# Designing a nanobody against an M17 family peptidase domain

The target is an M17 family peptidase N-terminal domain-containing protein from Sphingomonadaceae.

Target sequence: MDKTPLPAAGDVAVIGEWQDFQIDVIAGDLSTTEADILVAAICGQLTNAAQLGPGIAPLDRALRGALARLRSDGIFSGRWGETLFLSAPPPPINAAGVLMLGLGPTGPDLQFHLRRALRSAADHAAGFGAAHAAFGPANLDTGSPRFNDIATARSLLRGVLDICGLRPGKLQRWSFVAPPTEFEVTADKYRMALEGLTDH

Starting nanobody, numbered sequentially along the chain: QVQLVESGGGLVQAGGSLRLSCAASGYTFSLDGYGWYRQAPGKERELVAGIDLRDGETYYADSVKGRFTISRDNAKNTVYLQMNSLKPEDTAVYYCAAFDFLATFTDYWGQGTQVTVSS

Computed backbone of the complex, before any changes:
């Protein structure tokens, strides 16, 4: 019982720190992550109108299928940068709201538009007065590992930094949420991605 | 209001080269990116190459890496696509797109220019 380490849910790995702002990776799941705003990333090509990716499915179950219904009803199309906000989610969700973020179809469109999509999400979170936004899944539901490489992480980081580096507000912390089994590898990937931006 | 005008399309033999141009006019101050998209008959429009204007970072579809180069002339508000080693599968209508800095739902599109690569 006490000899094998368990994955450390709730662990935090700092990726970057600035005077009034921090980016980190949290071990966990969006449905139970504590933050002011949860940002739920939805890839258009991986989900039909009634289905969401595995990184979002637990959150949607906690929302009693609300995200899937918004997709199937055509209220949220999933186009890159599209946002829709759901206030006051029920327990066990530990946030004041859920921001749906569309990432559009998988491919080079995704990589090019990720920066703009994350910029939009960070701007919206700041506009809602969030001090802490938690984004997930940190490894996107693209169906392909090659669209979750260091370049992908770098695009995500650039989008957040466009807002928090240029327009500081109440937003003080941005977390990428990864399952505990992926936590260390995910944290390393994001650190490497950030080094590529600041290596001057 | 931003208007985009593409030029440089045409018919070319496989292995040849073309240079597409996209001239932007109007209120271009808030633009932070350009993209070249293409659409072949019966297929969805796809990004071929993109450039972020804040830091010059470029993006390419795997099918064109090493053959196509996106670039920008800031003084002329013009973006280019240099297409080398063209293949018949590059045949498509090519569209220029421009993107606003914080406007997630505002994007601008040109009318398209036909590129046809014959064997």
């Amino acid at each position: 019982m006490d000899k094998t380490p368990l994955p450390a849910a709730g662990d935090v790995a700092v990726i970057g720190e600035w005077q009034d702002f921090q980016i980190d990776v949290i071990a966990g799941d969006l449905s139970t992550t504590e933050a002011d705003i949860l940002v739920a990333a939805i890839c258009g090509q991986l989900t039909n109108a009634a289905q969401l990716g595995p990184g979002i499915a637990p959150l949607d179950r906690a929302l009693r299928g609300a995200l899937a219904r918004l997709r199937s009803d055509g209220i949220f199309s999933g186009r890159w940068g599209e946002t829709l906000f759901l206030s006051a989610p029920p327990p066990p969700i530990n946030a004041a709201g859920v921001l749906m973020l569309g990432l559009g179809p998988t491919g080079p469109d995704l990589q090019f538009h990720l920066r703009r999509a994350l910029r939009s999400a960070a701007d919206h979170a700041a506009g809602f007065g969030a001090a802490h936004a938690a984004f997930g899944p940190a490894n996107l539901d693209t169906g392909s590992p090659r669209f979750n490489d260091i370049a992908t992480a770098r695009s995500l980081l650039r989008g957040v930094l466009d807002i928090c580096g240029l327009r500081p507000g109440k937003l003080q912390r941005w977390s990428f949420v990864a399952p505990p089994t992926e936590f260390e590898v995910t944290a390393d990937k994001y650190r490497m991605a950030l080094e590529g931006l600041t290596d001057h | 209001q931003v208007q985009l005008v593409e030029s440089g399309g045409g018919l070319v033999q496989a292995g040849g080269s073309l240079r597409l141009s996209c001239a932007a006019s109007g209120y271009t101050f808030s633009l932070d990116g350009y993209g070249w998209y293409r659409q072949a008959p019966g297929k969805e429009r796809e990004l071929v190459a993109g450039i972020d204007l804040r830091d010059g970072e470029t993006y390419y579809a795997d099918s064109v890496k090493g053959r196509f180069t996106i670039s920008r002339d800031n003084a002329k508000n013009t973006v280019y696509l240099q297409m080398n080693s063209l293949k018949p599968e590059d045949t498509a209508v090519y569209y220029c797109a421009a993107f606003d800095f914080l406007a997630t739902f505002t994007d601008y599109w040109g009318q398209g220019t036909q590129v046809t690569v014959s064997s």

All structures and binding outcomes here are computed predictions, not measurements.

## Round 1

Problem: What do Y34I in CDR1 and F101L and T104S in CDR3 do to the starting binder?

Solution: They are expected to make little difference, so the starting design stays as the incumbent, the best so far. L101 rests against target W80 and R116, where F101 only grazes R116 and R119. Binder position 34 still just brushes target F112, and 104 has no lasting contact. Closer packing brings no clear gain here.

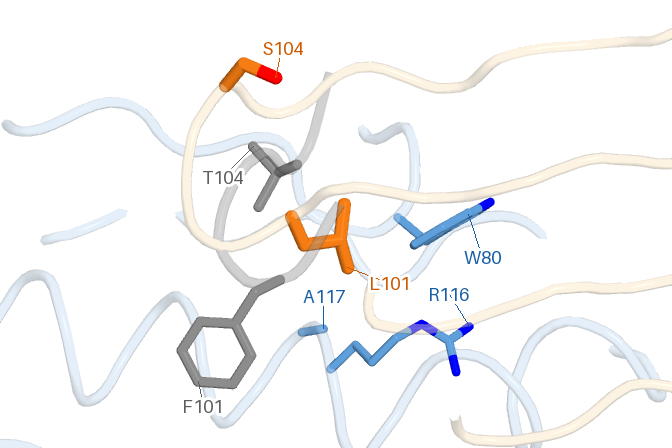
F101L and T104S near target W80, R116 and A117, with old side chains gray, new ones orange and target residues blue. Throughout, dashed lines are the polar contacts of just the one model drawn; the description keeps to bonds found in a majority of the models.

## Round 2

Problem: How does the binder fare with Y34R and G35L in CDR1, plus F101G?

Solution: It comes out far behind in the prediction, with no reliable pose. The original residues hardly touch the target, so lost contacts explain little. R34 may be repelled by the target's arginines, or L35 may not fit where glycine does.

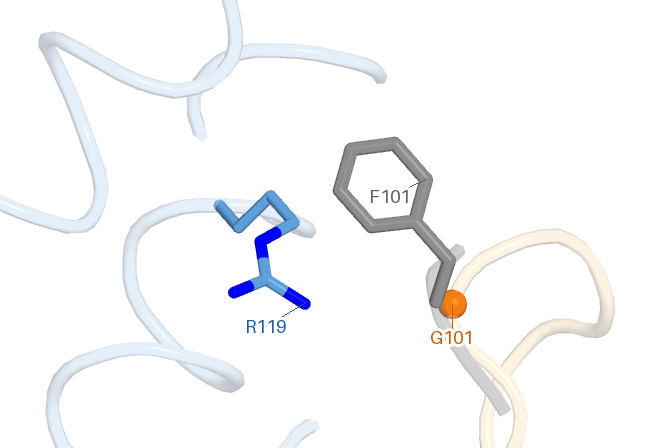
F101G beside target R119, overlaid on the incumbent's pose.

## Round 3

Problem: What happens when Y34A joins G50Y and Y59F in CDR2?

Solution: The trio is expected to hurt badly, and the binder cannot be placed with confidence. In the incumbent, G50 skims target F112, while Y59 lies against Q111 and F112. Phenylalanine keeps that ring, so crowding from the bulky Y50 is the likelier cause.

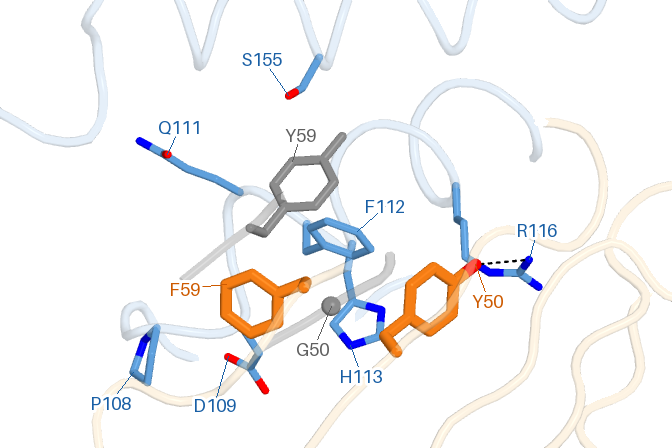
Y59F and G50Y near target Q111, F112 and H113.

## Round 4

Problem: Does the binder gain or lose from G35W with D100E and L102Q in CDR3?

Solution: This variant is expected to be a much weaker binder, and no convincing complex emerges. Of the original three, only L102 has a steady contact, with target R119. As in round 2, a large residue replaces G35, hinting that space there is tight.

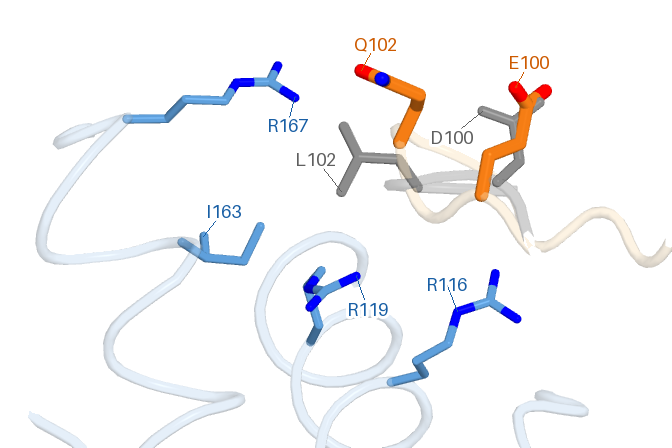
L102Q and D100E near target R116 and R119, overlaid on the incumbent's pose.

## Round 5

Problem: What is the effect of G33A in CDR1 together with F101Q?

Solution: The pair is expected to help, and both mutations enter the new incumbent. G33 makes no stable contact, but A33 nestles against target F112 and R116. Q101 gives up phenylalanine's faint contacts, and binder L102 leaves target R119. The added methyl may fill a small gap, though the two mutations are not tested separately.

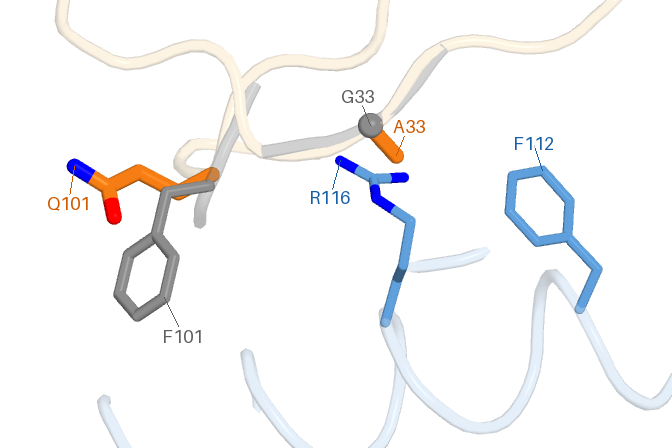
F101Q and G33A near target F112 and R116, with the old binder overlaid on the new pose.

## Round 6

Problem: How do D52N in CDR2 and T104K compare with the incumbent?

Solution: They fall far behind in the prediction, leaving the pose uncertain. Binder D52 forms salt bridges with target R115 and R119, which neutral asparagine cannot do. K104 also adds positive charge where threonine brushes target R79, G81 and E82. Both changes plausibly reduce attraction to this basic surface.

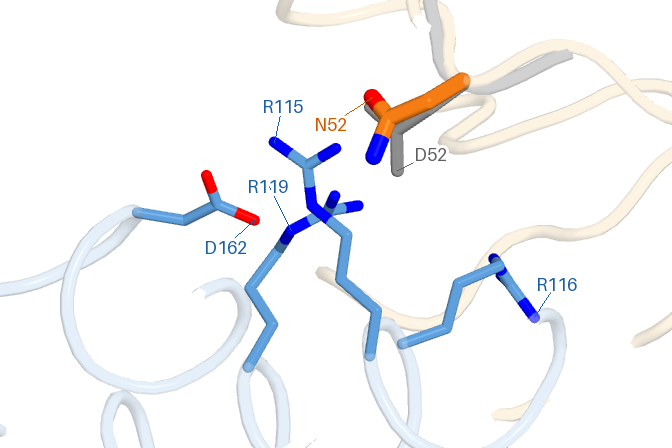
D52N near target R115, R116, R119 and D162, overlaid on the incumbent's pose.

## Round 7

Problem: What follows from D32G in CDR1 and D55L in CDR2?

Solution: A much weaker binder is expected, with no dependable placement. In the incumbent, D32 pairs with target R116 and R119, and D55 with R115 and R158. Removing both carboxylates probably leaves these arginines short of partners.

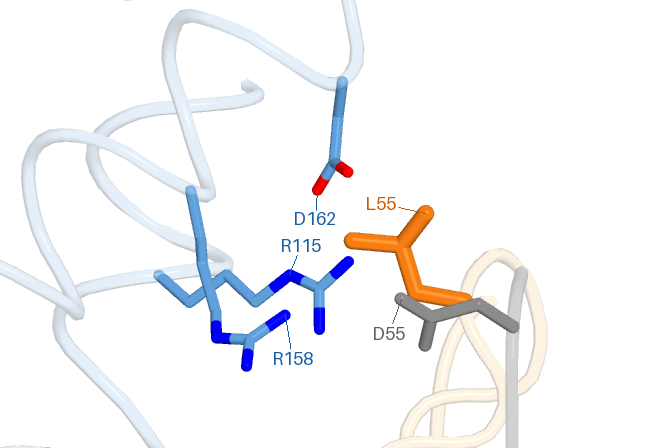
D55L near target R115, R158 and D162, overlaid on the incumbent's pose.

## Round 8

Problem: Where do D32N and G50S leave the design?

Solution: The prediction puts it far behind and finds no trustworthy pose. N32 keeps aspartate's shape but lacks the charge for salt bridges to target R116 and R119. S50 adds a polar side chain beside target F112. Either could be responsible.

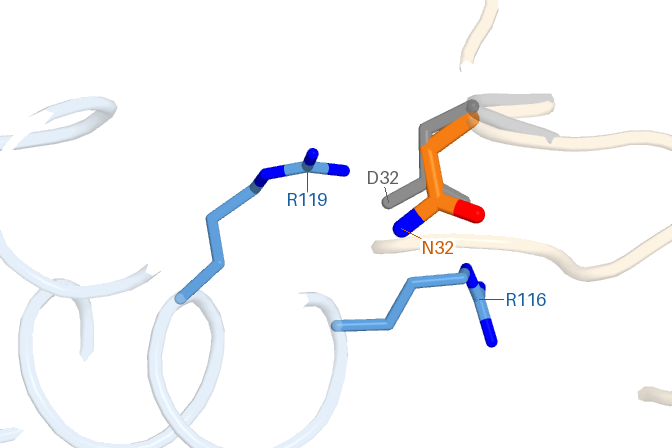
D32N near target R116 and R119, overlaid on the incumbent's pose.

## Round 9

Problem: How does D32L perform alongside F99K and D100F in CDR3?

Solution: These mutations are expected to hurt severely, and the complex is no longer well defined. Binder F99 sits against target W80, F112, H113 and R116, a largely aromatic patch that probably suits lysine poorly. Two acids also go: D32, with its salt bridges, and D100, which grazes target R116.

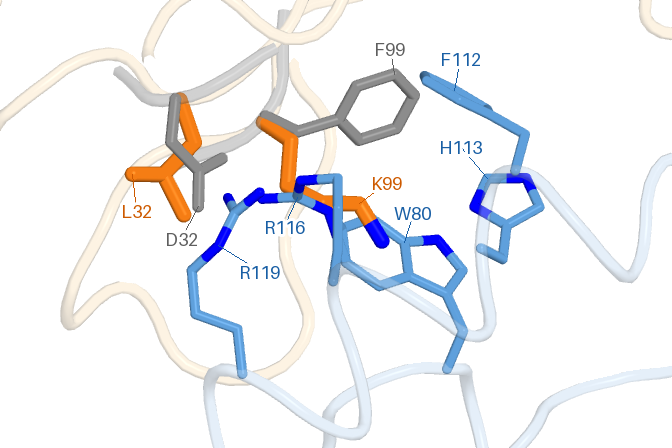
F99K and D32L near target W80, F112, H113, R116 and R119, overlaid on the incumbent's pose.

## Round 10

Problem: What comes of I51V and R54F in CDR2, with A103F in CDR3?

Solution: The variant comes out ahead in the prediction, and all three mutations carry forward. F54 loses arginine's salt bridge and backbone hydrogen bond to target D162, but lies against R119, D162 and L166. V51, like I51, only skims target F112, and position 103 still has no steady contact.

Elsewhere, binder Y37 gains a hydrogen bond to target D109, D52 meets R116, and Q101 reaches W80. Binder D32 loses its bridge to R119, and F99 its packing on R116. Removing a positive charge near the target's arginines while covering L166 may explain the gain, but R54F is not tested alone.

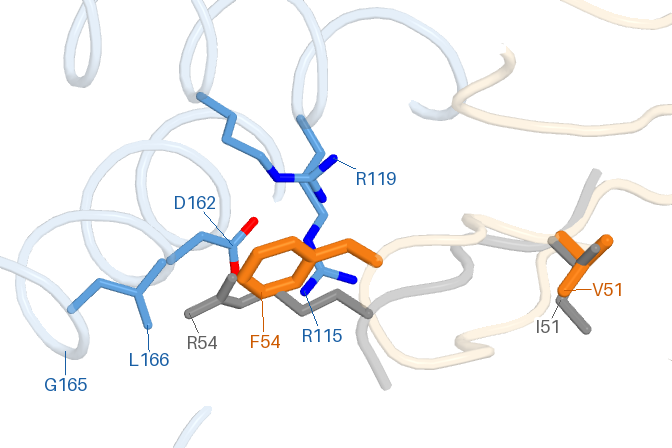
R54F and I51V near target R115, R119, D162 and L166.

## Round 11

Problem: What do D52E and E57D in CDR2 do when combined with F105L in CDR3?

Solution: Together they are expected to hurt greatly. E52 bridges target R116 and R119 instead of R115 and R119, while D57 keeps R158 but loses R115. L105 retains the backbone hydrogen bond to target R79 and contacts with G81 and E82, but lacks phenylalanine's packing on R79. Binder A33 also leaves target F112, while Q101 gains packing on R116.

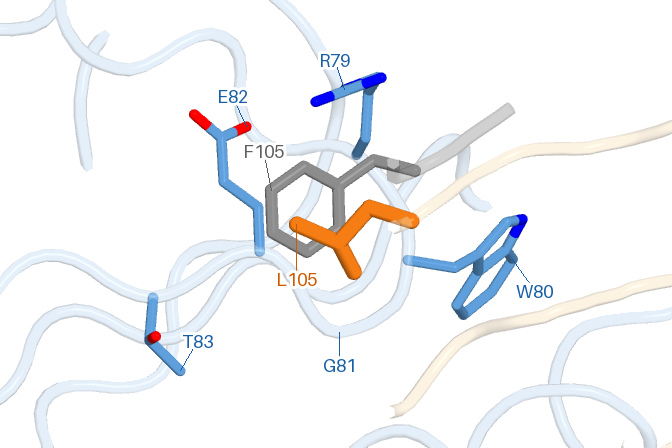
F105L near target R79, W80, G81 and E82.

## Round 12

Problem: What about D52E and E57D alone?

Solution: They come out about level in the prediction, and the incumbent stays. E52 trades salt bridges with target R115 and R119 for one with R116, and D57 still pairs with R115 and R158. Acid length therefore seems flexible. The comparison points to F105L as the cause of round 11's drop, at least alongside these swaps, perhaps because leucine cannot lie flat against R79 as a ring can.

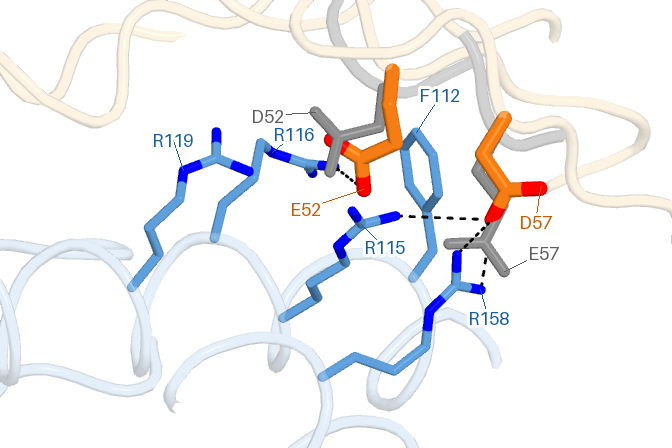
D52E and E57D near target R115, R116, R119 and R158.

## Round 13

Problem: How does CDR2 respond to V51P, D52W and D55Q?

Solution: The result is expected to be a far weaker binder, without a credible pose. Binder D52 and D55 both pair with target R115, and D52 also with R119; neither replacement is charged. Proline may also distort the backbone where V51 brushes target F112.

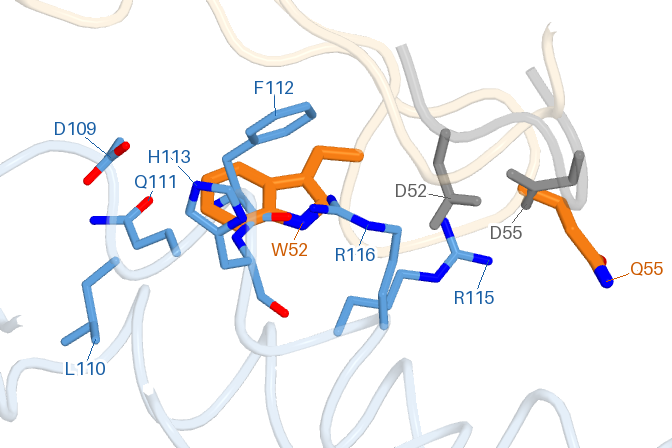
D52W and D55Q near target F112, R115 and R116, overlaid on the incumbent's pose.

## Round 14

Problem: What is the outcome of G50Y, D52E and Y59F?

Solution: The design lands far behind in the prediction, its placement unresolved. D52E is tolerated in round 12, whereas G50Y and Y59F also appear together in round 3's loss. Both original residues border target F112, so crowding by Y50 is again plausible, though a role for Y59's hydroxyl cannot be excluded.

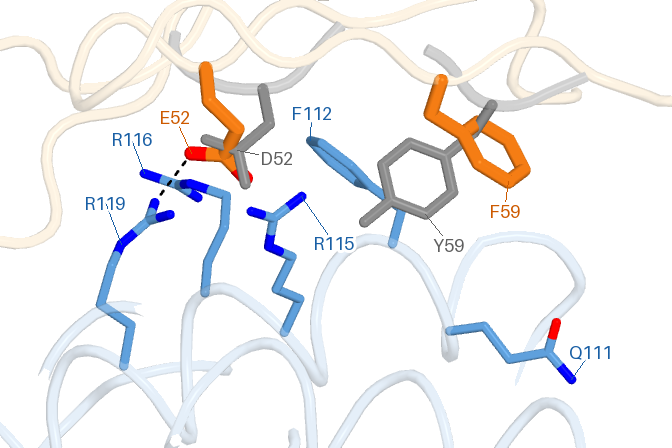
D52E and Y59F near target Q111, F112 and R115.

## Round 15

Problem: How does D52E fare with F99T and Q101S?

Solution: The combination is expected to hurt substantially. T99 hydrogen-bonds to target R116 but abandons phenylalanine's packing on F112 and H113. S101 makes only glancing contacts, whereas Q101 rests on target W80 and hydrogen-bonds to H113 and R116. E52 keeps only the R119 salt bridge, and binder Y37 loses its bond to target D109. Given round 12, the smaller CDR3 side chains are the likelier cause.

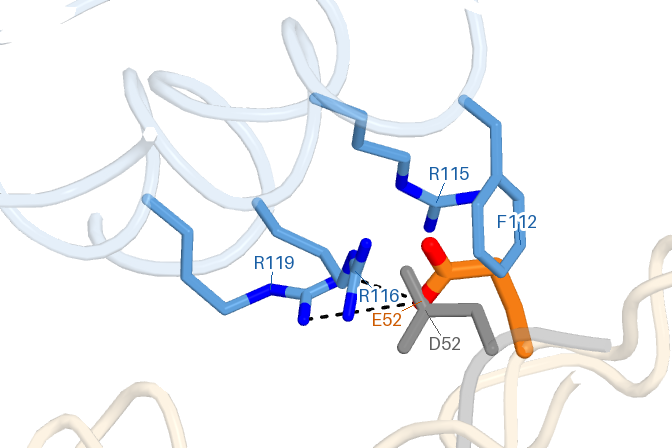
D52E near target F112, R115, R116 and R119.

## The best design

The round 10 design, carrying G33A, I51V, R54F, F101Q and A103F, comes out far ahead of the start in the prediction, with a moderately confident interface.

Final sequence: QVQLVESGGGLVQAGGSLRLSCAASGYTFSLDAYGWYRQAPGKERELVAGVDLFDGETYYADSVKGRFTISRDNAKNTVYLQMNSLKPEDTAVYYCAAFDQLFTFTDYWGQGTQVTVSS

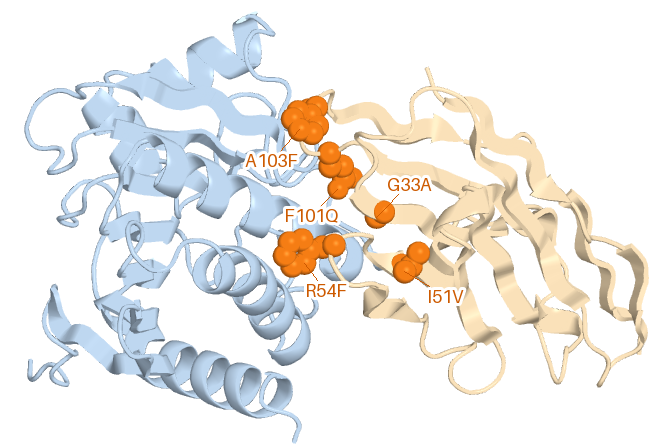
The whole final complex, with the target pale blue, the binder pale orange and side chains that differ from the start as orange spheres.

## What this target wants

The predictions favor acids at binder positions 32, 52, 55 and 57, facing target R115, R116, R119 and R158. Swapping aspartate and glutamate at 52 and 57 together is tolerated.

Around target F112 and H113, they favor a small A33 and aromatic F99 and Y59, supported by framework Y37 and L47. Q101 supplies hydrogen bonds, F54 covers target L166, and F105 lies against the loop at target R79.

They disfavor removing the interface acids, adding positive charge, shrinking F99 or F105, and enlarging G35 or G50. Most of these lessons are inferred from mutations made in groups, so each position's share remains uncertain.